# Reading a Nanobody Interface on an AlpA Family Regulator

The target is an AlpA family transcriptional regulator from Alphaproteobacteria, a member of a family of small DNA-binding proteins. The binder is a nanobody, which meets it mainly through two loops, CDR1 and CDR3. Everything said here about structure and binding is computed; none of it has been measured.

Target sequence: MTPDNDNLPRMMSAKEAAIATSLSRTLLFFMSKEGEFPQPVQLGKKRIGYVRAEVDAWLDQRIADRAA

Starting binder sequence: QVQLVESGGGLVQAGDSLRLSCAASGRSISLYDMGWFRQALGKEREFVAVISWDGGSTYYTDSVKGRFTISRDNAKNTVYLQMNSLKPEDTAVYYCARGRVFGRKGAYTEEYYKYWGQGTQVTVSS

The predicted pose of the binder on its target:
């Protein structure tokens, strides 16, 4: 168990995901539809979010791909 | 851009085994489900098998279940299809495809796959 993660919300809003990735909300949604970014979760009638653990793993893999 | 290259195809006799490999380059496959499809001469390309991104789930078309096994080695950026008890009706060009990040159920359609290899011919004589 890592203390760093104990208080982090499980979900990211679309805005939070855009900040975390430095990509626009529209681009992230398009990438999700193409299967290149984690699938959004419908949280309300007009609100989506992304699973934080999935976005973090996706970012880690993109960083690892740079080294290859 | 991910590139997928299939290998291991060939001419074999009914009852034989082959192991197909799909080597990915350019981008990792480690967060993607991966699938195998095949196309016999004059027929539509059909789903064969899929393995989830984490390796925890596999699914096979009915005609190959129990004979074919899909597997992955993310460290080698490679997916395999072990084909046992081959039959003449297994003759086809076999294609590897990279699916969607973190996978979804129902990845048995071509629409889920954006990147495809060029294929490897498997011919099973009687």
């Amino acid at each position: 168990m890592t203390p760093d993660n104990d208080n982090l919300p499980r979900m990211m809003s679309a805005k939070e995901a855009a900040i975390a990735t430095s990509l626009s909300r529209t681009l992230l949604f398009f990438m999700s539809k193409e299967g290149e970014f984690p699938q959004p979760v419908q949280l309300g009638k007009k609100r989506i979010g992304y699973v934080r653990a999935e976005v973090d793993a996706w970012l880690d893999q993109r960083i690892a791909d740079r080294a290859a | 851009q991910v590139q997928l290259v299939e290998s291991g195809g060939g001419l074999v006799q009914a009852g034989d085994s082959l192991r197909l490999s799909c080597a990915a380059s350019g981008r990792s496959i480690s967060l993607y489900d991966m699938g195998w499809f095949r196309q016999a001469l004059g027929k539509e390309r059909e789903f064969v098998a899929v393995i989830s991104w984490d390796g925890g789930s596999t699914y096979y078309t009915d005609s190959v279940k129990g004979r074919f096994t899909i597997s992955r080695d993310n460290a080698k950026n490679t997916v395999y299809l072990q084909m046992n008890s081959l039959k003449p009706e297994d003759t086809a060009v076999y294609y590897c495809a990279r699916g969607r990040v973190f996978g979804r159920k129902g990845a048995y359609t071509e629409e889920y796959y954006k990147y495809w290899g060029q294929g490897t011919q498997v011919t099973v004589s009687s």

The site poses a mixed chemical problem. On the target, Trp58, Ala57, Phe37 and Pro38 offer greasy surface, while Glu34, Glu36, Glu54 and Asp65 bring negative charge, and Lys33 and Arg62 bring positive charge. A binder has to cover the first group, pair with the second and avoid crowding the third. In the starting model, binder Val101 pairs backbone to backbone with target Gly35, binder Arg98 forms a salt bridge with target Glu36, and binder Arg27 sits uncomfortably near target Arg62. Each candidate below is compared with the parent sequence, meaning the best design so far.

## 1. Leu31Tyr

Leu31 lies in CDR1, where it rests against target Trp58 and Gln61. The mutation swaps a compact aliphatic side chain for a larger aromatic one with a hydroxyl group.

If this binder is edited by Leu31Tyr, it is predicted to bind the target much less strongly. The parent sequence stays. The model gives no reliable placement for Tyr31, so its contacts cannot be read; the extra size may simply not fit.

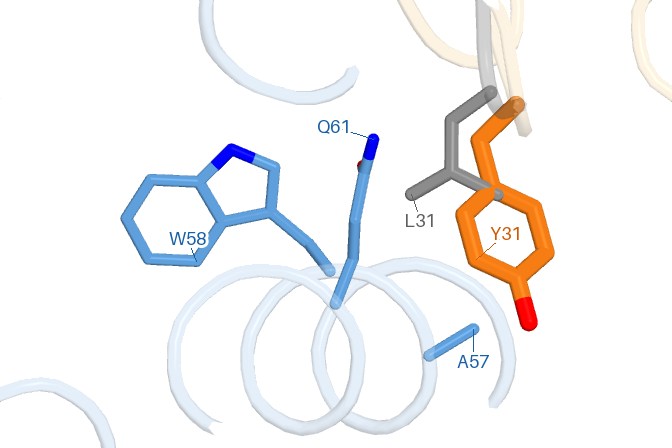
Leu31Tyr beside target Ala57, Trp58 and Gln61, with the old side chain in gray, the new one in orange and target residues in blue. Only one of the repeated predictions is pictured each time, with dashes for its possible hydrogen bonds; some don't hold up in repeat predictions, and the text doesn't count them.

## 2. Tyr32Asp + Arg104Gly

In CDR1, Tyr32 hydrogen-bonds to target Glu36. In CDR3, Arg104 hydrogen-bonds to target Gln39 and lies against it. One mutation introduces a negative charge; the other removes a whole side chain.

The model suggests that Tyr32Asp + Arg104Gly leaves affinity for the target lower than before, so the parent sequence stays. Neither new residue is placed reliably. Asp32 could be repelled by Glu36, but the two mutations come together and their shares cannot be separated.

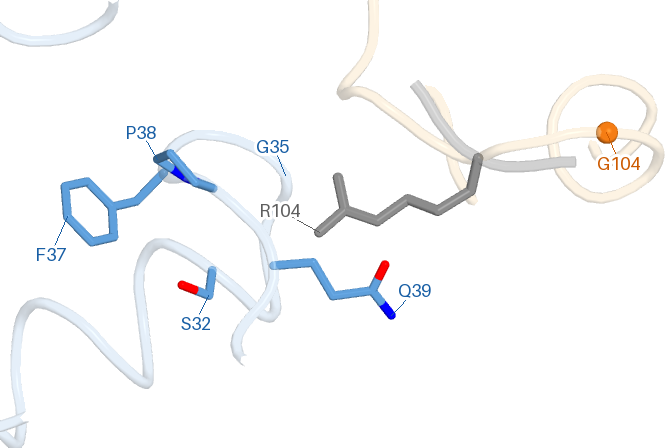
Arg104Gly, laid onto the earlier design's pose, near target Ser32, Gly35, Phe37, Pro38 and Gln39.

## 3. Lys114Met

Lys114 sits late in CDR3, only grazing target Glu34. Methionine has similar length but no charge.

Computed for Lys114Met: weaker binding to the target. The parent sequence is kept. Met114 grazes Glu34 just as lightly, so the contacts alone show little difference. The likely loss is the positive charge beside an acidic patch.

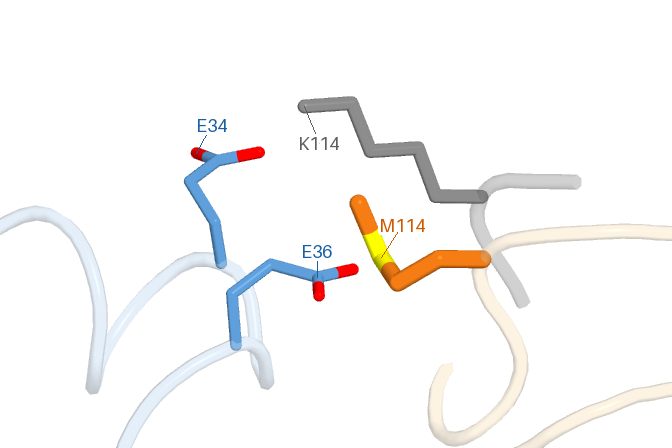
Lys114Met near target Glu34 and Glu36.

## 4. Ser30Gly

Ser30, in CDR1, makes only slight contact with target Gln61. Glycine removes its side chain altogether.

If this binder is edited by Ser30Gly, it is expected to bind the target more strongly. The mutation is carried forward. Gly30 still just brushes Gln61, while in CDR3 the Arg104 side chain now bonds to the backbone of Phe37 instead of to Gln39, and Arg100 gives up a bond to the backbone of Lys33. This mixed exchange does not clearly explain the gain.

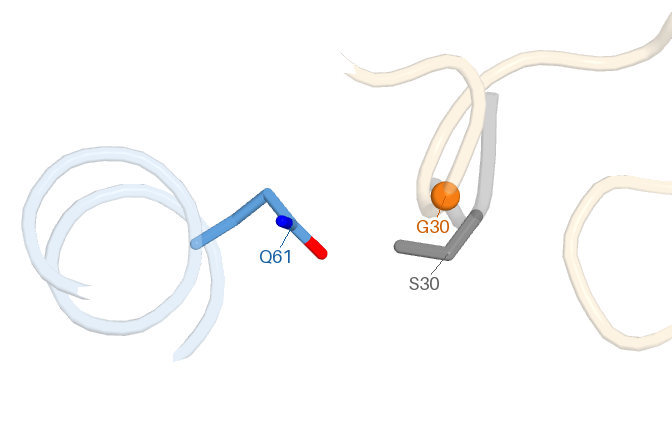
Ser30Gly near target Gln61.

## 5. Tyr32Val

Tyr32 both hydrogen-bonds to target Glu36 and lies against it. Valine is smaller and cannot form that side-chain bond.

The model suggests that Tyr32Val leaves affinity for the target about where it was, and the parent sequence is retained. Val32 has no lasting contact with the target. Arg27 now forms a salt bridge with Glu36 while Arg98 loses its own, and Arg100 bonds to the backbone of Lys33. The new contacts may compensate for the lost ones.

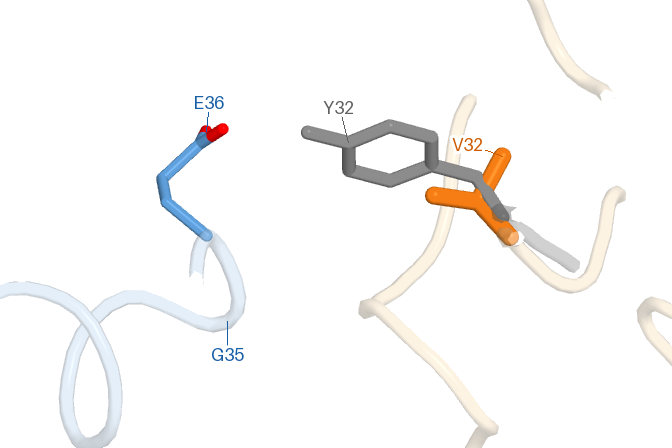
Tyr32Val near target Gly35 and Glu36.

## 6. Gly30Asp + Arg98Ile

Gly30 barely meets target Gln61, whereas Arg98, in CDR3, holds a salt bridge with target Glu36. The pair of mutations adds a negative charge in one loop and removes a positive one from the other.

Computed for Gly30Asp + Arg98Ile: much weaker binding to the target. The parent sequence stays. Neither new side chain has a trustworthy position. Isoleucine cannot pair with Glu36, which may contribute, but the test does not isolate either mutation.

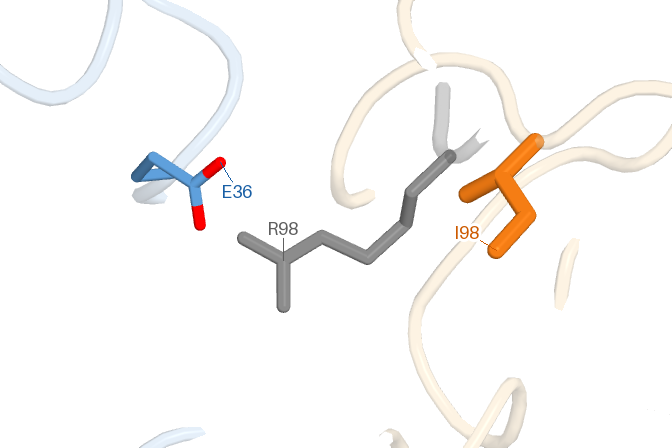
Arg98Ile near target Glu36.

## 7. Ser28Leu

Ser28, in CDR1, lightly touches target Gln61 and Asp65. Leucine is larger and greasy.

If this binder is edited by Ser28Leu, it is predicted to bind the target more strongly, and the mutation joins the parent sequence. Leu28 now covers Gln61, Ala64 and Ala68, and its backbone hydrogen-bonds to Gln61 and Asp65. Nearby, Arg27 gains a salt bridge with Asp65 and Leu31 reaches Ala57. The added greasy contact with the two alanines is a plausible reason.

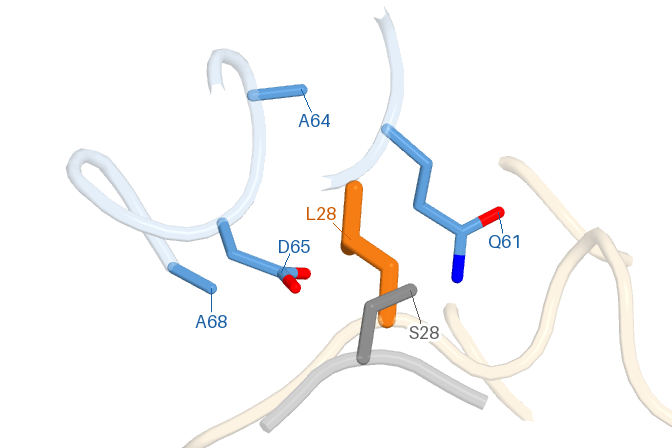
Ser28Leu near target Gln61, Ala64, Asp65 and Ala68.

## 8. Gly30Thr

Gly30 still makes only glancing contact with target Gln61. Threonine restores a side chain here, bulkier than the original serine.

The model suggests that Gly30Thr leaves affinity for the target lower than before, so glycine remains in the parent sequence. The Thr30 backbone does hydrogen-bond to Gln61, but Val101 in CDR3 loses its contact with Trp58. The added bulk may disturb how the loops settle.

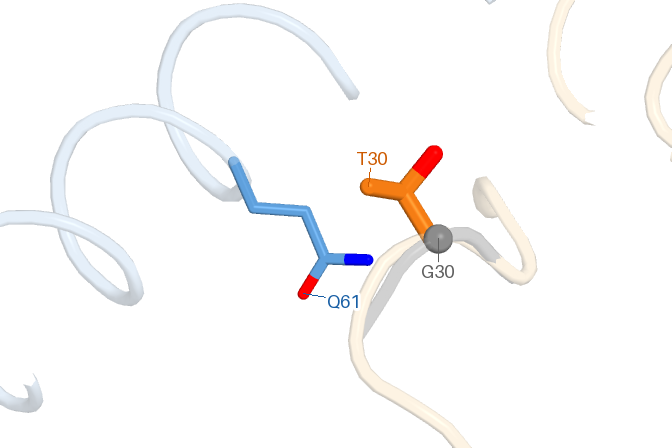
Gly30Thr near target Gln61.

## 9. Lys114Tyr

In the current parent sequence, Lys114 forms a salt bridge with target Glu34. Tyrosine replaces the charge with an aromatic ring and a hydroxyl group.

Computed for Lys114Tyr: much weaker binding to the target. The parent sequence is unchanged. Tyr114 does find contacts, bonding to the backbone of Lys33 and lying against Glu34 and Gly35. Yet Val101 loses contact with Gly35 and Trp58, and Arg104 loses a bond to the backbone of Ser32. Losing the positive charge near Glu34 probably matters too.

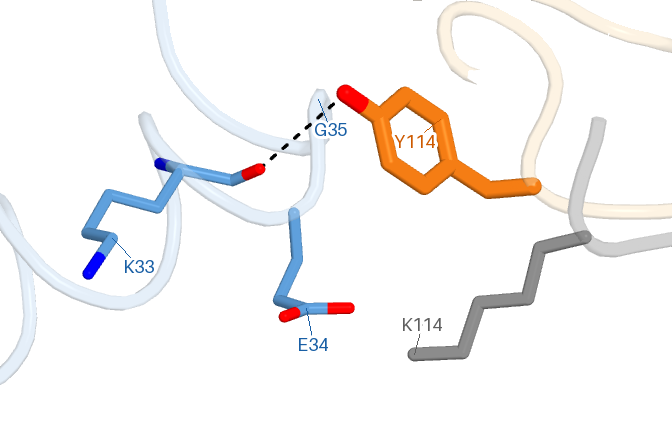
Lys114Tyr near target Lys33, Glu34 and Gly35.

## 10. Tyr32Val + Glu111Ser

Tyr32 hydrogen-bonds to target Glu36; Glu111, in CDR3, has no steady contact with the target. The first mutation removes a polar aromatic group, the second a negative charge.

If this binder is edited by Tyr32Val + Glu111Ser, it is expected to bind the target more strongly. Both mutations are carried forward. Neither new residue holds the target steadily, but Arg27 switches its salt bridge from Asp65 to Glu36 and is no longer close to Arg62, Arg100 bonds to the backbone of Lys33, and Tyr115 bonds to Glu36. Relief from Arg62 may help, though the gain cannot be assigned to either mutation.

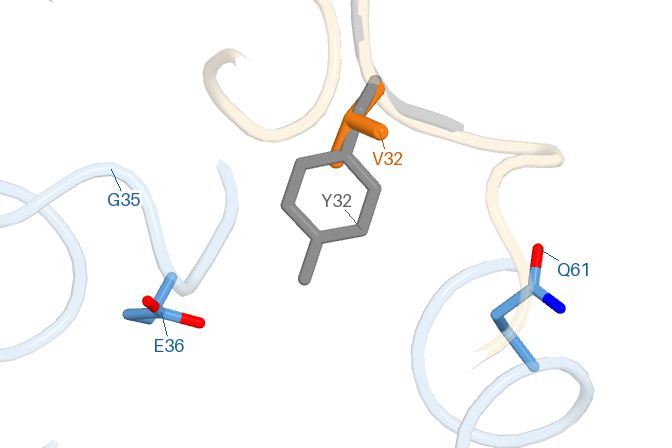
Tyr32Val near target Gly35, Glu36 and Gln61.

## 11. Val101Trp

Val101, in CDR3, pairs backbone to backbone with target Gly35 and nestles against Gly35, Glu36, Phe37, Pro38 and Trp58. Tryptophan is far larger, though also greasy.

The model suggests that Val101Trp leaves affinity for the target much lower than before. The parent sequence stays. Trp101 touches Glu36, Trp58 and Gln61, but the backbone pairing and the contacts with Gly35, Phe37 and Pro38 are gone. The ring system is probably too big for this spot.

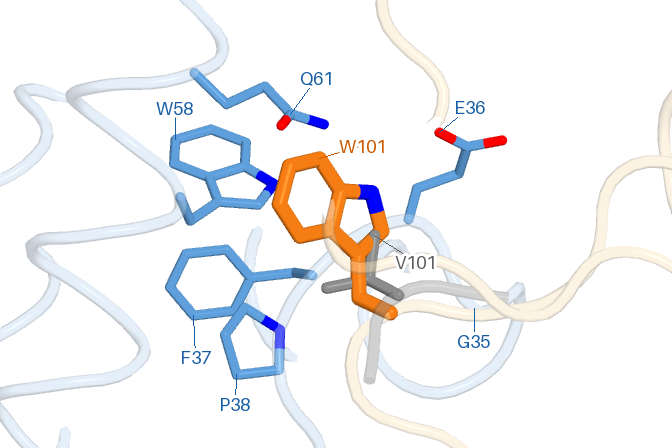
Val101Trp near target Gly35, Glu36, Phe37, Pro38, Trp58 and Gln61.

## 12. Val101Arg

The same valine, with the same backbone pairing and greasy neighbors, is now exchanged for a long, charged side chain.

Computed for Val101Arg: much weaker binding to the target. Valine remains in the parent sequence. Arg101 cannot be placed with confidence, so there are no new contacts to interpret. Its length, like tryptophan's bulk, may be hard to accommodate.

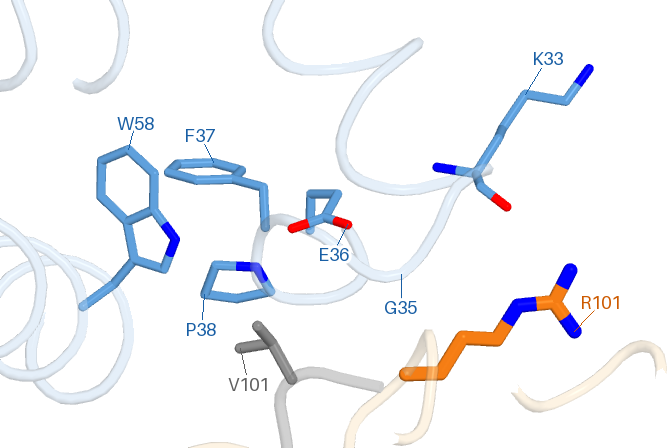
Val101Arg, laid onto the earlier design's pose, near target Lys33, Gly35, Glu36, Phe37, Pro38 and Trp58.

## 13. Arg100Asn

Arg100, in CDR3, hydrogen-bonds through its side chain to the backbone of target Lys33 and lies against Gly35. Asparagine is polar but shorter and uncharged.

If this binder is edited by Arg100Asn, it is predicted to bind the target much less strongly, and the parent sequence stays. Asn100 keeps the Gly35 contact but loses the bond to Lys33, perhaps because it is too short. Elsewhere, Leu28 leaves Ala64 and Ala68 for Trp58 and Arg62, and Arg98 replaces Arg27 as the partner of Glu36.

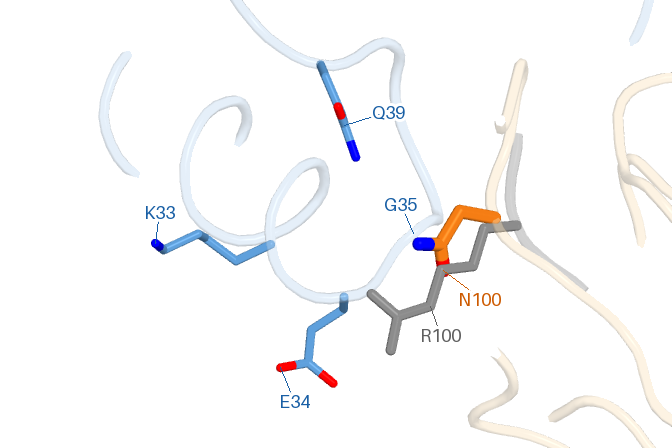
Arg100Asn near target Lys33, Glu34, Gly35 and Gln39.

## 14. Phe102Asn

Phe102, in CDR3, lies against target Pro38 and Glu54. Asparagine replaces its aromatic ring with a small polar group.

The model suggests that Phe102Asn leaves affinity for the target much lower than before. The parent sequence is retained. Asn102 merely skims Pro38, Gln39 and Glu54, and Arg104 loses its bonds to the backbones of Ser32 and Phe37 and its contact with Gln39. The missing greasy surface is a likely cause.

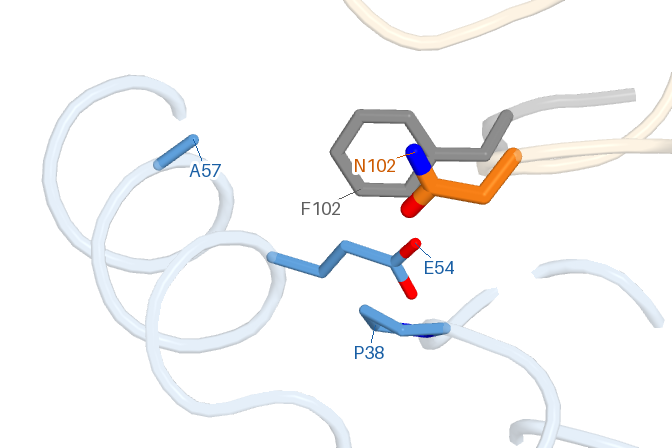
Phe102Asn near target Pro38, Glu54 and Ala57.

## 15. Phe102His + Gly103Tyr

Phe102 again covers Pro38 and Glu54, while its neighbor Gly103 just reaches target Gln39. Here a smaller, more polar ring replaces phenylalanine and a bulky one replaces glycine.

Computed for Phe102His + Gly103Tyr: much weaker binding to the target. The parent sequence stays. Neither new side chain is placed reliably. Added bulk at position 103 could be to blame, but so could the change at 102.

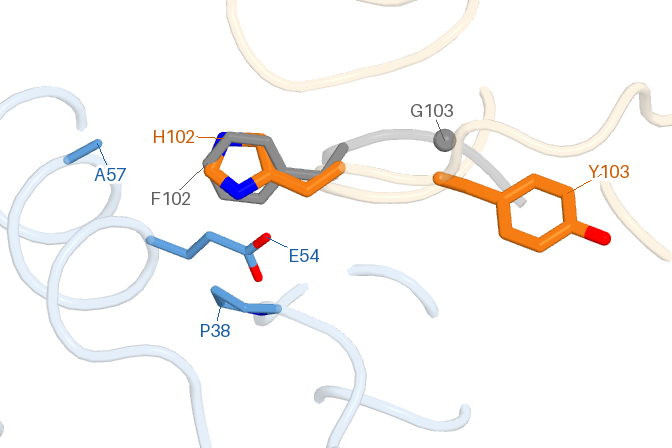
Phe102His + Gly103Tyr near target Pro38, Glu54 and Ala57.

## 16. Gly26Lys

Gly26, at the start of CDR1, lightly touches target Asp65 and Ala68. Lysine adds a long, positively charged side chain.

If this binder is edited by Gly26Lys, it is expected to bind the target much less strongly, so glycine stays. Lys26 finds no steady partner. Leu28 drops Ala64 and Ala68 and moves against Arg62, Leu31 loses Ala57, and Arg98 pairs with Glu36. The long side chain may displace the loop.

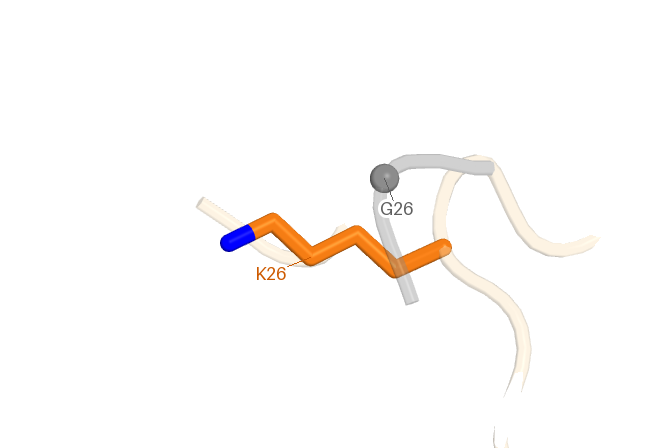
Gly26Lys, with the old binder laid onto the new pose and no target residue close enough to be drawn.

## What this target wants from a binder

The best design overall is the parent sequence from candidate 10, carrying Ser28Leu + Ser30Gly + Tyr32Val + Glu111Ser. It is predicted to bind far more strongly than the starting binder.

Final binder sequence: QVQLVESGGGLVQAGDSLRLSCAASGRLIGLVDMGWFRQALGKEREFVAVISWDGGSTYYTDSVKGRFTISRDNAKNTVYLQMNSLKPEDTAVYYCARGRVFGRKGAYTESYYKYWGQGTQVTVSS

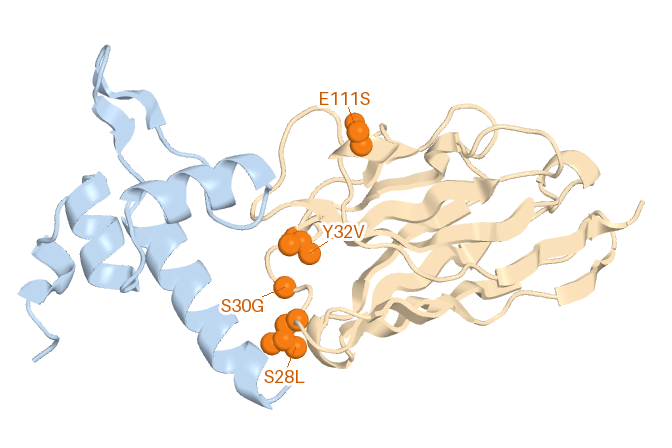
The whole final complex, with the target in pale blue, the binder in pale orange and the side chains that differ from the start as orange spheres.

In CDR1, the predictions favor leucine at 28, covering target Gln61, Ala64 and Ala68, and leucine rather than tyrosine at 31, against Ala57 and Gln61. They favor glycine at 30 over serine or threonine, and glycine at 26 over lysine. Position 32 seems tolerant: valine alone changes little, and its later gain comes alongside Glu111Ser.

In CDR3, the clearest demand is for a compact, greasy residue at 101; both large replacements are predicted to cost much affinity. Position 102 favors phenylalanine over asparagine, while histidine was tried only alongside another change. Arginine at 100 appears valuable for reaching the backbone of Lys33, and lysine at 114 for its charge near Glu34 and Glu36. Arg104 makes several modelled contacts, but its removal was never tested alone, and the same doubt surrounds Arg98.

The predictions therefore favor modest greasy side chains against the target's greasy patches and positive charge facing its glutamates. They advise against bulk at 101, against added side chains at 26 and 30, and against giving up the charge at 114, even for a residue that finds new contacts of its own.